Biochemist: The target is a protein-tyrosine-phosphatase from Gemmatimonadota: MSEGRRETPDLARVRNLLFVCTGNTCRSPMAEVLARAALAARLPDVAVESAGTFAAPGVPAAEDARAVTARHGLDLEDHRSRPLTPDMAARADLVLCMSESHRRSASELGAGGRAVLLSHYLPEGDPLRDRSIVDPVGGGPEAYRDAFEVLERAVDDLAARLIQARAGRPGRRDED

The starting binder is a nanobody, numbered sequentially along its chain: EVQLVESGGGLVQAGGSLRLSCVASGIILSLSLNAWYRQPPGNERDWVATIRGEVTSYADSVKGRFTVSRDNAKNTLYLQMNSLEPEDTATYYCWDSMGRIWGQGTLVTVSS

This is the structural model for those sequences.
């Protein structure tokens, strides 16, 4: 358990997800498209976006990110990078960060306790749970494949938790 | 005061080369992501190249012909443009992610 328990948002109330990495060309775009696909059938009302703490505006996803994503039947060709802004941090119900430095930046921009590590949603017992997701930049296709697989596991478990929270929590508790 | 000042534009024949410079003041380029963009006449601004630390990336249309680099001692971003084509004609701008600012631009005209 990290320094002091951070309050995790009520997953049943989540309607806006924001994935955050540095450049918004590699990890966060891959996570975004994975989450959009994982939620489309069961929670189509959840908006999914991504941004970067040090992003240039309008940059396509990295070639290796597009390639690994395409091999999994998903499409990043229309992705364009966005700098993370206070308005984005304020709108998101959950800000999913690739590293502790991304989490701190998002928290300071206004997300507060809604900024969490994406790896927190890996299954209990996963050795990468609560660790930074490795930056594949500069590591070639193998690094991107490895990052994609970690992102896929974390996003799938997050999506399952979101779906379960919505289905298992009908109405407000104080109204029963 | 934070500023980015581009220079090095001009008229060049197709197949030629130019090197653009972007001098920064009030910020340290090496601590951020830096990028080049271009705006062809009558068109929107398009991304060209990015450098972050030692890692570079390029738009498909310029890959293999353009090289982005940075001289940290001079706090200057460069764009080396080789094998220029008339389609490269544009105003070129630099961008810095920490300042979230643009330079004023430098015009490159490539004649056939």
């Amino acid at each position: 358990m990290s320094e002091g328990r951070r309050e995790t948002p009520d997953l049943a109330r989540v309607r806006n997800l924001l994935f955050v990495c540095t450049g918004n060309t590699c990890r966060s775009p891959m996570a975004e498209v994975l989450a959009r696909a994982a939620l489309a059938a069961r929670l189509p009302d959840v908006a999914v976006e991504s941004a970067g703490t040090f992003a240039a505006p309008g940059v396509p996803a990295a070639e290796d990110a597009r390639a690994v994503t395409a091999r999994h039947g998903l499409d990043l060709e229309d992705h364009r990078s966005r700098p993370l802004t206070p308005d984005m941090a304020a709108r998101a119900d959950l800000v999913l960060c690739m590293s502790e430095s991304h989490r701190r930046s998002a928290s300071e921009l206004g997300a507060g306790g809604r900024a969490v590590l994406l790896s927190h949603y890996l299954p209990e017992g996963d050795p990468l749970r609560d660790r930074s997701i490795v930056d594949p930049v500069g590591g070639g296709p193998e690094a991107y494949r490895d990052a994609f697989e970690v992102l896929e596991r974390a996003v799938d478990d997050l999506a399952a938790r979101l779906i379960q929270a919505r289905a298992g929590r009908p109405g407000r508790r104080d109204e029963d | 005061e934070v500023q980015l000042v581009e220079s090095g534009g001009g008229l060049v024949q197709a197949g030629g080369s130019l090197r653009l410079s972007c001098v920064a003041s009030g910020i340290i380029l090496s601590l951020s992501l830096n990028a080049w963009y271009r705006q062809p006449p009558g068109n929107e601004r398009d991304w060209v190249a990015t450098i972050r630390g030692e890692v570079t990336s390029y738009a498909d249309s310029v890959k293999g012909r353009f090289t982005v680099s940075r001289d940290n001692a001079k706090n200057t971003l460069y764009l080396q443009m080789n094998s220029l084509e008339p389609e490269d004609t544009a105003t070129y701008y630099c961008w810095d992610s920490m300042g979230r600012i643009w330079g004023q631009g430098t015009l490159v005209t490539v004649s056939s």

How does it sit?

Structural biologist: All structures and binding outcomes here are computed, not measured. The nanobody covers the target's loop from F54 to P60. Binder S32, S97 and M98 meet F54, while L33, Y37, W95 and W102 gather around A56 and P57, and W47 covers V59 and P60. Binder R52 forms a salt bridge with target D135, as does binder K63 with target E63.

Biochemist: Can R to Q at position 100, in CDR3, out-bind the starting design?

Structural biologist: No, a tie is predicted. R100 hydrogen-bonds to the backbone of target L84, whereas glutamine finds no steady partner. Binder R52 loses its salt bridge but gains contact with target F54, and L33 reaches target A55, which may compensate.

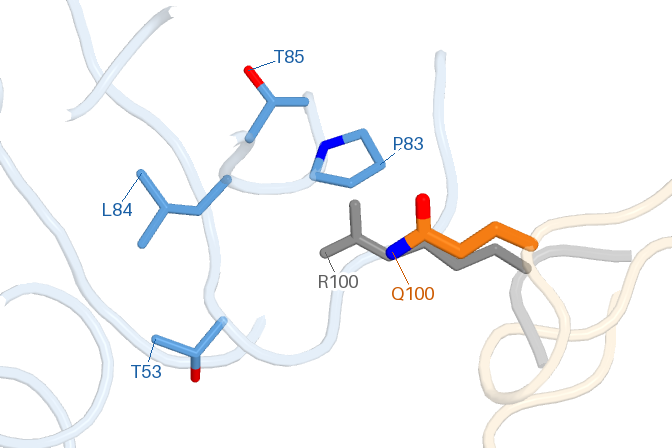
R to Q at position 100 near target T53, P83 and L84, with the old side chain gray, the new one orange and target residues blue. These views use one predicted model apiece and draw its polar contacts as dashes; the description keeps to bonds found in a majority of the models.

Biochemist: Should I expect R to F at position 100 to boost binding?

Structural biologist: No, expect about the same. The ring rests against target P83, perhaps making up for the lost hydrogen bond. The starting design remains the current lead.

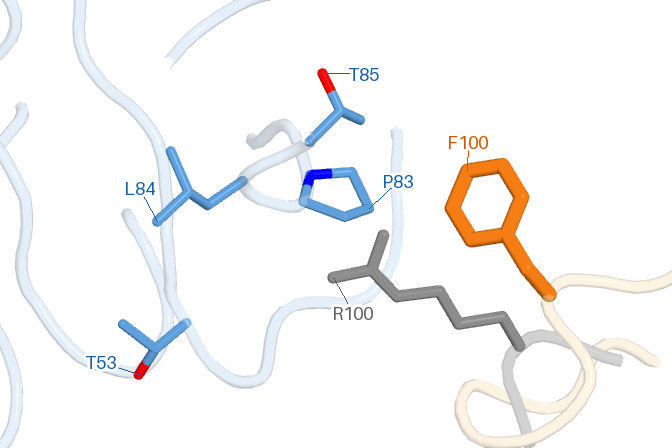
R to F at position 100 near target T53, P83 and L84.

Biochemist: True or false: R to D at position 52, in CDR2, would favor binding.

Structural biologist: False; it is predicted to disfavor binding. R52 lies against target T22 and pairs with D135. Aspartate would put like charges together, a plausible cause, though the variant has no reliable pose to inspect.

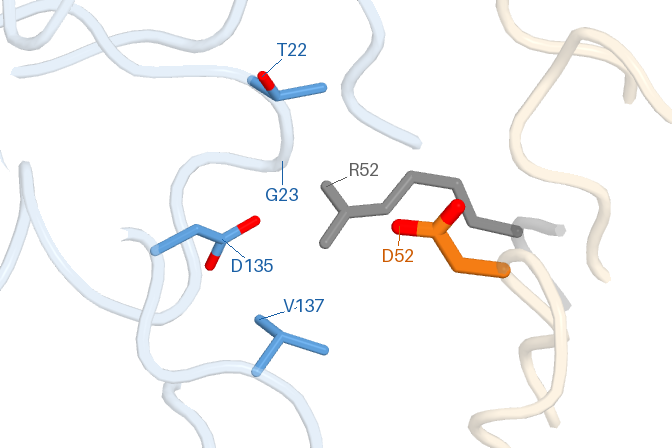
R to D at position 52 near target T22, D135 and V137.

Biochemist: Does L to S at position 33, in CDR1, improve binding?

Structural biologist: No, predicted binding stays about the same. Leucine contacts target A56, while serine only grazes F54. New hydrogen bonds from binder S97 to the backbone of F54 and A56 may offset that loss.

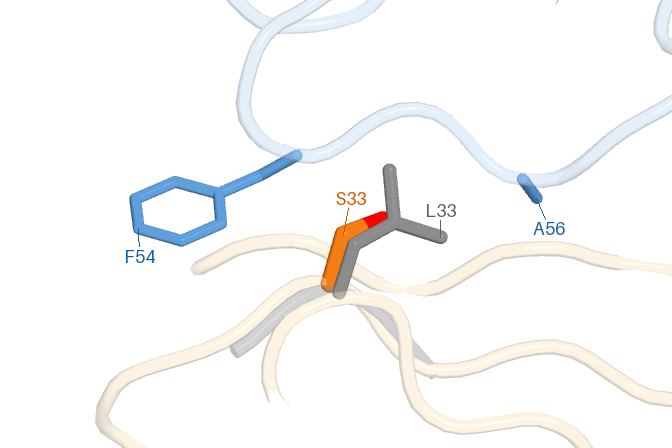
L to S at position 33 near target F54 and A56.

Biochemist: Can W to Y at position 95, in CDR3, beat the current lead?

Structural biologist: Yes, it is predicted to, and Y95 is carried forward. Both rings sit against target A56 and P57, so the contacts don't explain the gain. The smaller ring may simply fit more comfortably.

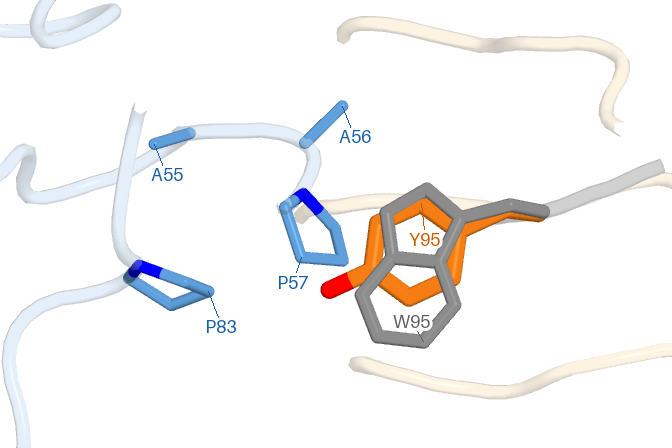
W to Y at position 95 near target A55, A56 and P57.

Biochemist: Should I expect a boost from S to H at position 97, also in CDR3?

Structural biologist: No, expect a large decline. Serine sits against target F54, and histidine yields no trustworthy pose. I suspect there is too little room for a ring.

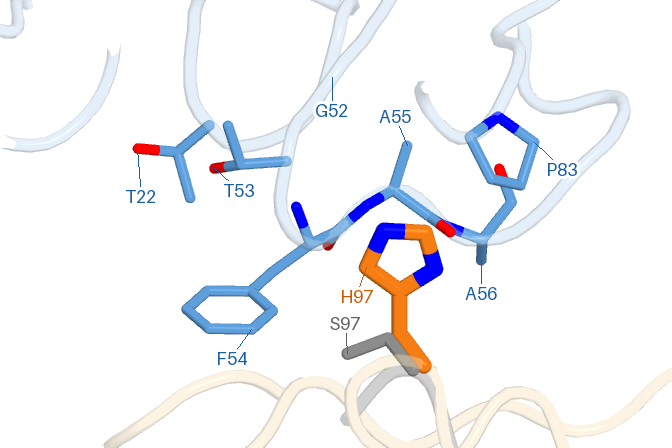
S to H at position 97, laid onto the earlier design's pose, near target F54, A55 and A56.

Biochemist: True or false: with Y95 in place, R to Q at position 100 would favor binding.

Structural biologist: False; predicted binding is now far worse. In this lead, R100 hydrogen-bonds to the backbone of both target T53 and L84, while the shorter glutamine only brushes P83 and L84. A change tolerated in one design can be costly in the next.

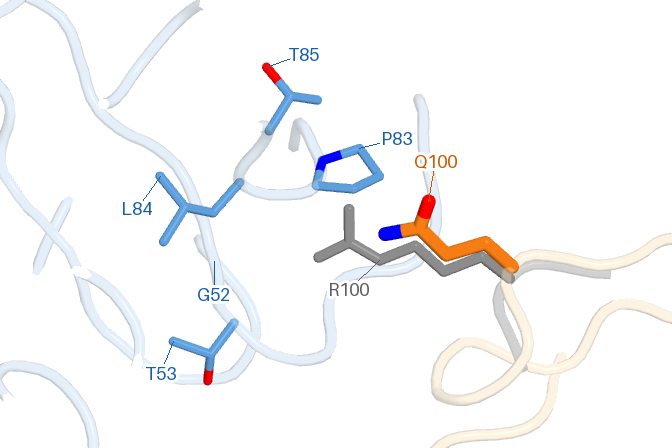
R to Q at position 100 near target T53, P83 and L84.

Biochemist: Does Y to L at position 95 make it bind better?

Structural biologist: No, it is predicted to bind much worse, with no dependable pose. Tyrosine and tryptophan both offer target A56 and P57 a flat face. Aromatic rings stack well on proline, which may be what leucine lacks.

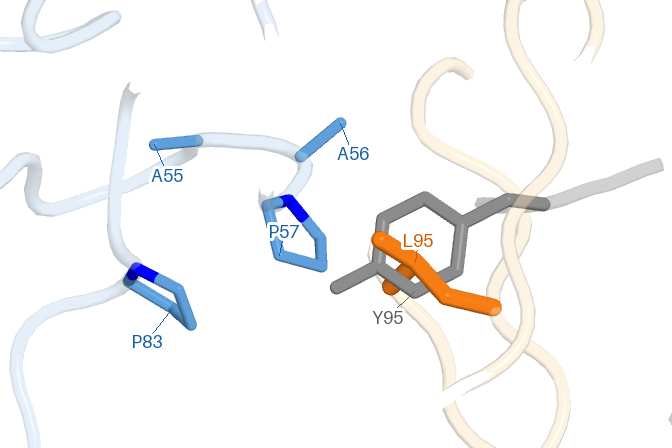
Y to L at position 95 near target A55, A56 and P57.

Biochemist: Can R to H at position 100 out-bind the current lead?

Structural biologist: No, it falls far short in the prediction. The pose is uncertain, but histidine probably lacks the reach to replace arginine's hydrogen bonds to target T53 and L84.

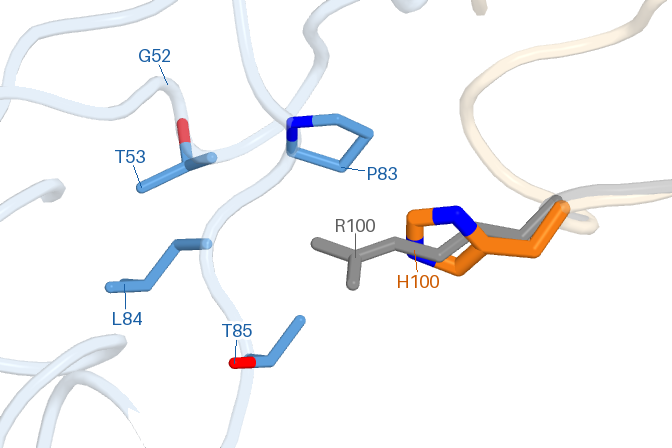
R to H at position 100, laid onto the earlier design's pose, near target T53, P83 and L84.

Biochemist: Should I expect S to L at position 97 to help?

Structural biologist: No, expect a decline. Leucine adds target A55 to serine's contact with F54. However, binder R52 loses its salt bridge, V55 leaves target V137, and R100 releases target L84. The added bulk seems to push the binder out of place.

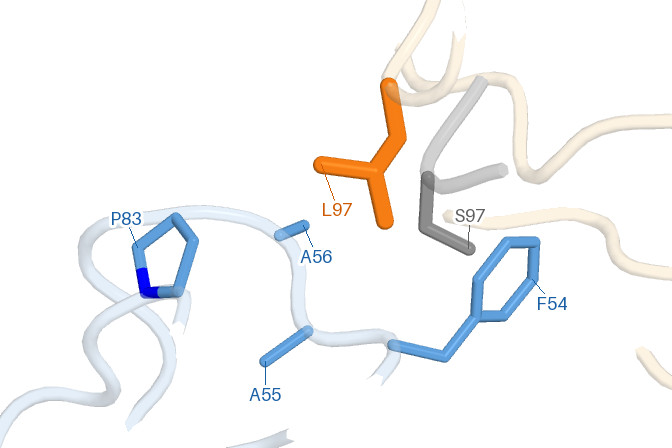
S to L at position 97 near target F54, A55 and A56.

Biochemist: True or false: V to F at position 55, in CDR2, would favor binding.

Structural biologist: False; weaker binding is predicted. Phenylalanine keeps valine's contact with target V137 and adds G138, so the contacts leave the decline unexplained. Touching more of the target is no guarantee of a gain.

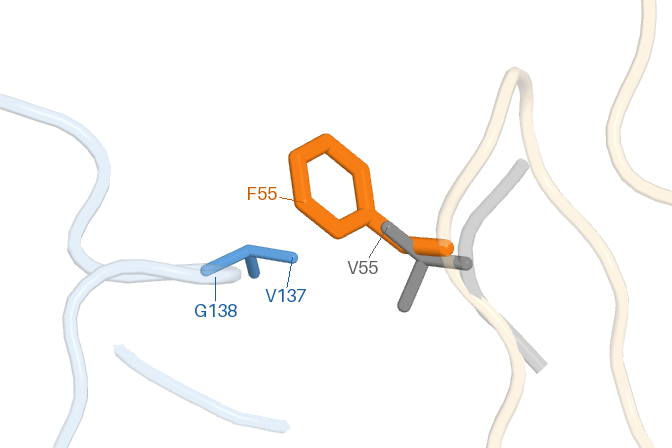
V to F at position 55 near target V137 and G138.

Biochemist: Does S to G at position 97 improve binding?

Structural biologist: Yes, predicted binding goes up, and G97 joins Y95 in the current lead. Glycine only skims target T53 and F54, but binder L33 now contacts F54, and Y95 hydrogen-bonds to the backbone of target A55. Removing the side chain probably lets the neighbors settle closer, consistent with the losses from histidine and leucine.

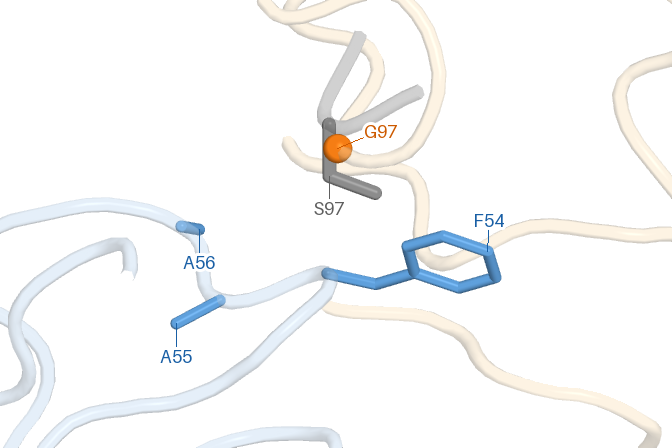
S to G at position 97 near target F54, A55 and A56.

Biochemist: Can R to Q at position 100 beat this lead, with G97 present?

Structural biologist: No, it is predicted to fall far short. Hydrogen bonds to target T53 and L84 again give way to glancing contact with P83 and L84. Binder Y37 also leaves target A56, and R52 loses its salt bridge, suggesting that R100 helps hold the whole pose in this design.

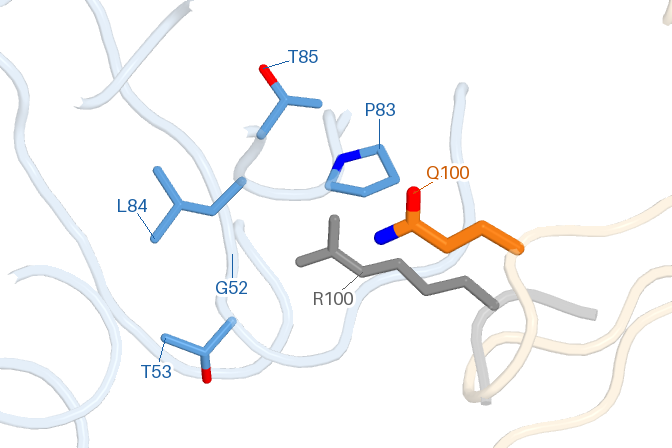
R to Q at position 100 near target T53, P83 and L84.

Biochemist: Should I expect S to A at position 32, in CDR1, to boost binding?

Structural biologist: No, expect a steep drop. Serine only just reaches target F54, alanine has no steady contact, and neighboring L33 loses F54 too. That seems little for such a decline. The hydroxyl might support CDR1's shape, but that is conjecture.

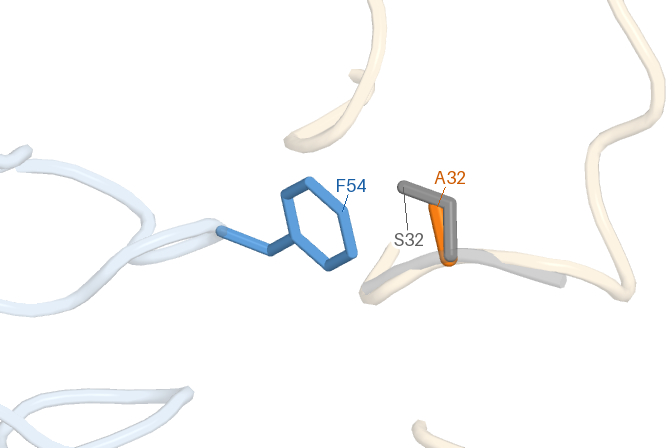
S to A at position 32 near target F54.

Biochemist: True or false: T to V at position 50, in CDR2, would favor binding.

Structural biologist: True in the prediction, so V50 is kept. Threonine hardly meets target V59, whereas valine packs against it. Swapping a hydroxyl for a methyl preserves the shape and likely suits this nonpolar partner. The gain comes even though binder L33 loses target F54 and R100 loses its hydrogen bond to target T53.

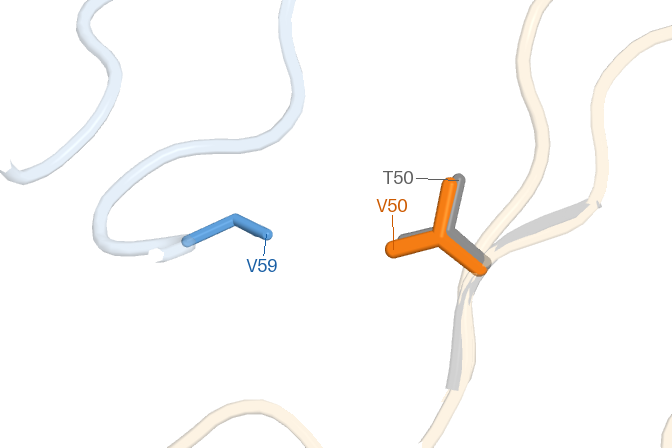
T to V at position 50 near target V59.

Biochemist: Does V to L at position 50 make it bind better?

Structural biologist: No, modelled binding is far worse. Though larger, leucine only grazes target A56 and V59. Binder Y37 loses A56, and R52 trades target T22 for F54. The site appears to need valine's compact shape as well as its nonpolar character.

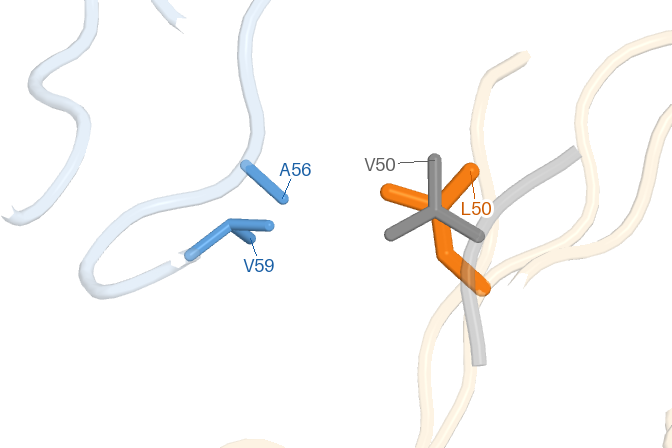
V to L at position 50 near target A56 and V59.

Biochemist: Which design is best overall?

Structural biologist: The one combining T to V at position 50, W to Y at position 95 and S to G at position 97. It has a confidently modelled interface and is predicted to bind far better than the start: EVQLVESGGGLVQAGGSLRLSCVASGIILSLSLNAWYRQPPGNERDWVAVIRGEVTSYADSVKGRFTVSRDNAKNTLYLQMNSLEPEDTATYYCYDGMGRIWGQGTLVTVSS

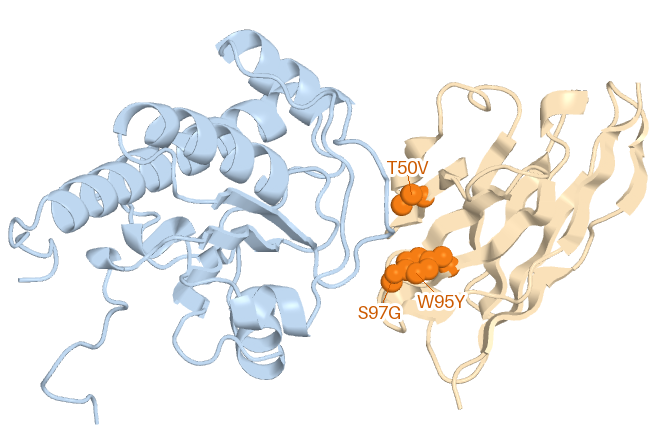
The whole final complex, with the target pale blue, the binder pale orange and side chains that differ from the start as orange spheres.

Biochemist: So what does this target want from a binder?

Structural biologist: The predictions favor a close fit around its loop from F54 to P60. Binder Y37, Y95 and W102 surround target P57 with aromatic rings, with Y37 and Y95 also hydrogen-bonding to the loop's backbone. W47 and a compact, nonpolar V50 cover target V59, M98 meets F54, and glycine does best among the residues tried at 97.

Beyond that loop, they favor binder R52 paired with target D135, despite the like charge of target R27 nearby, along with V55 against target V137 and R100 reaching the backbone of target L84. Binder S32 is worth keeping despite its faint contact. They argue against extra bulk at binder positions 50, 55 and 97, leucine at 95, aspartate at 52 and, once Y95 is present, glutamine or histidine at 100.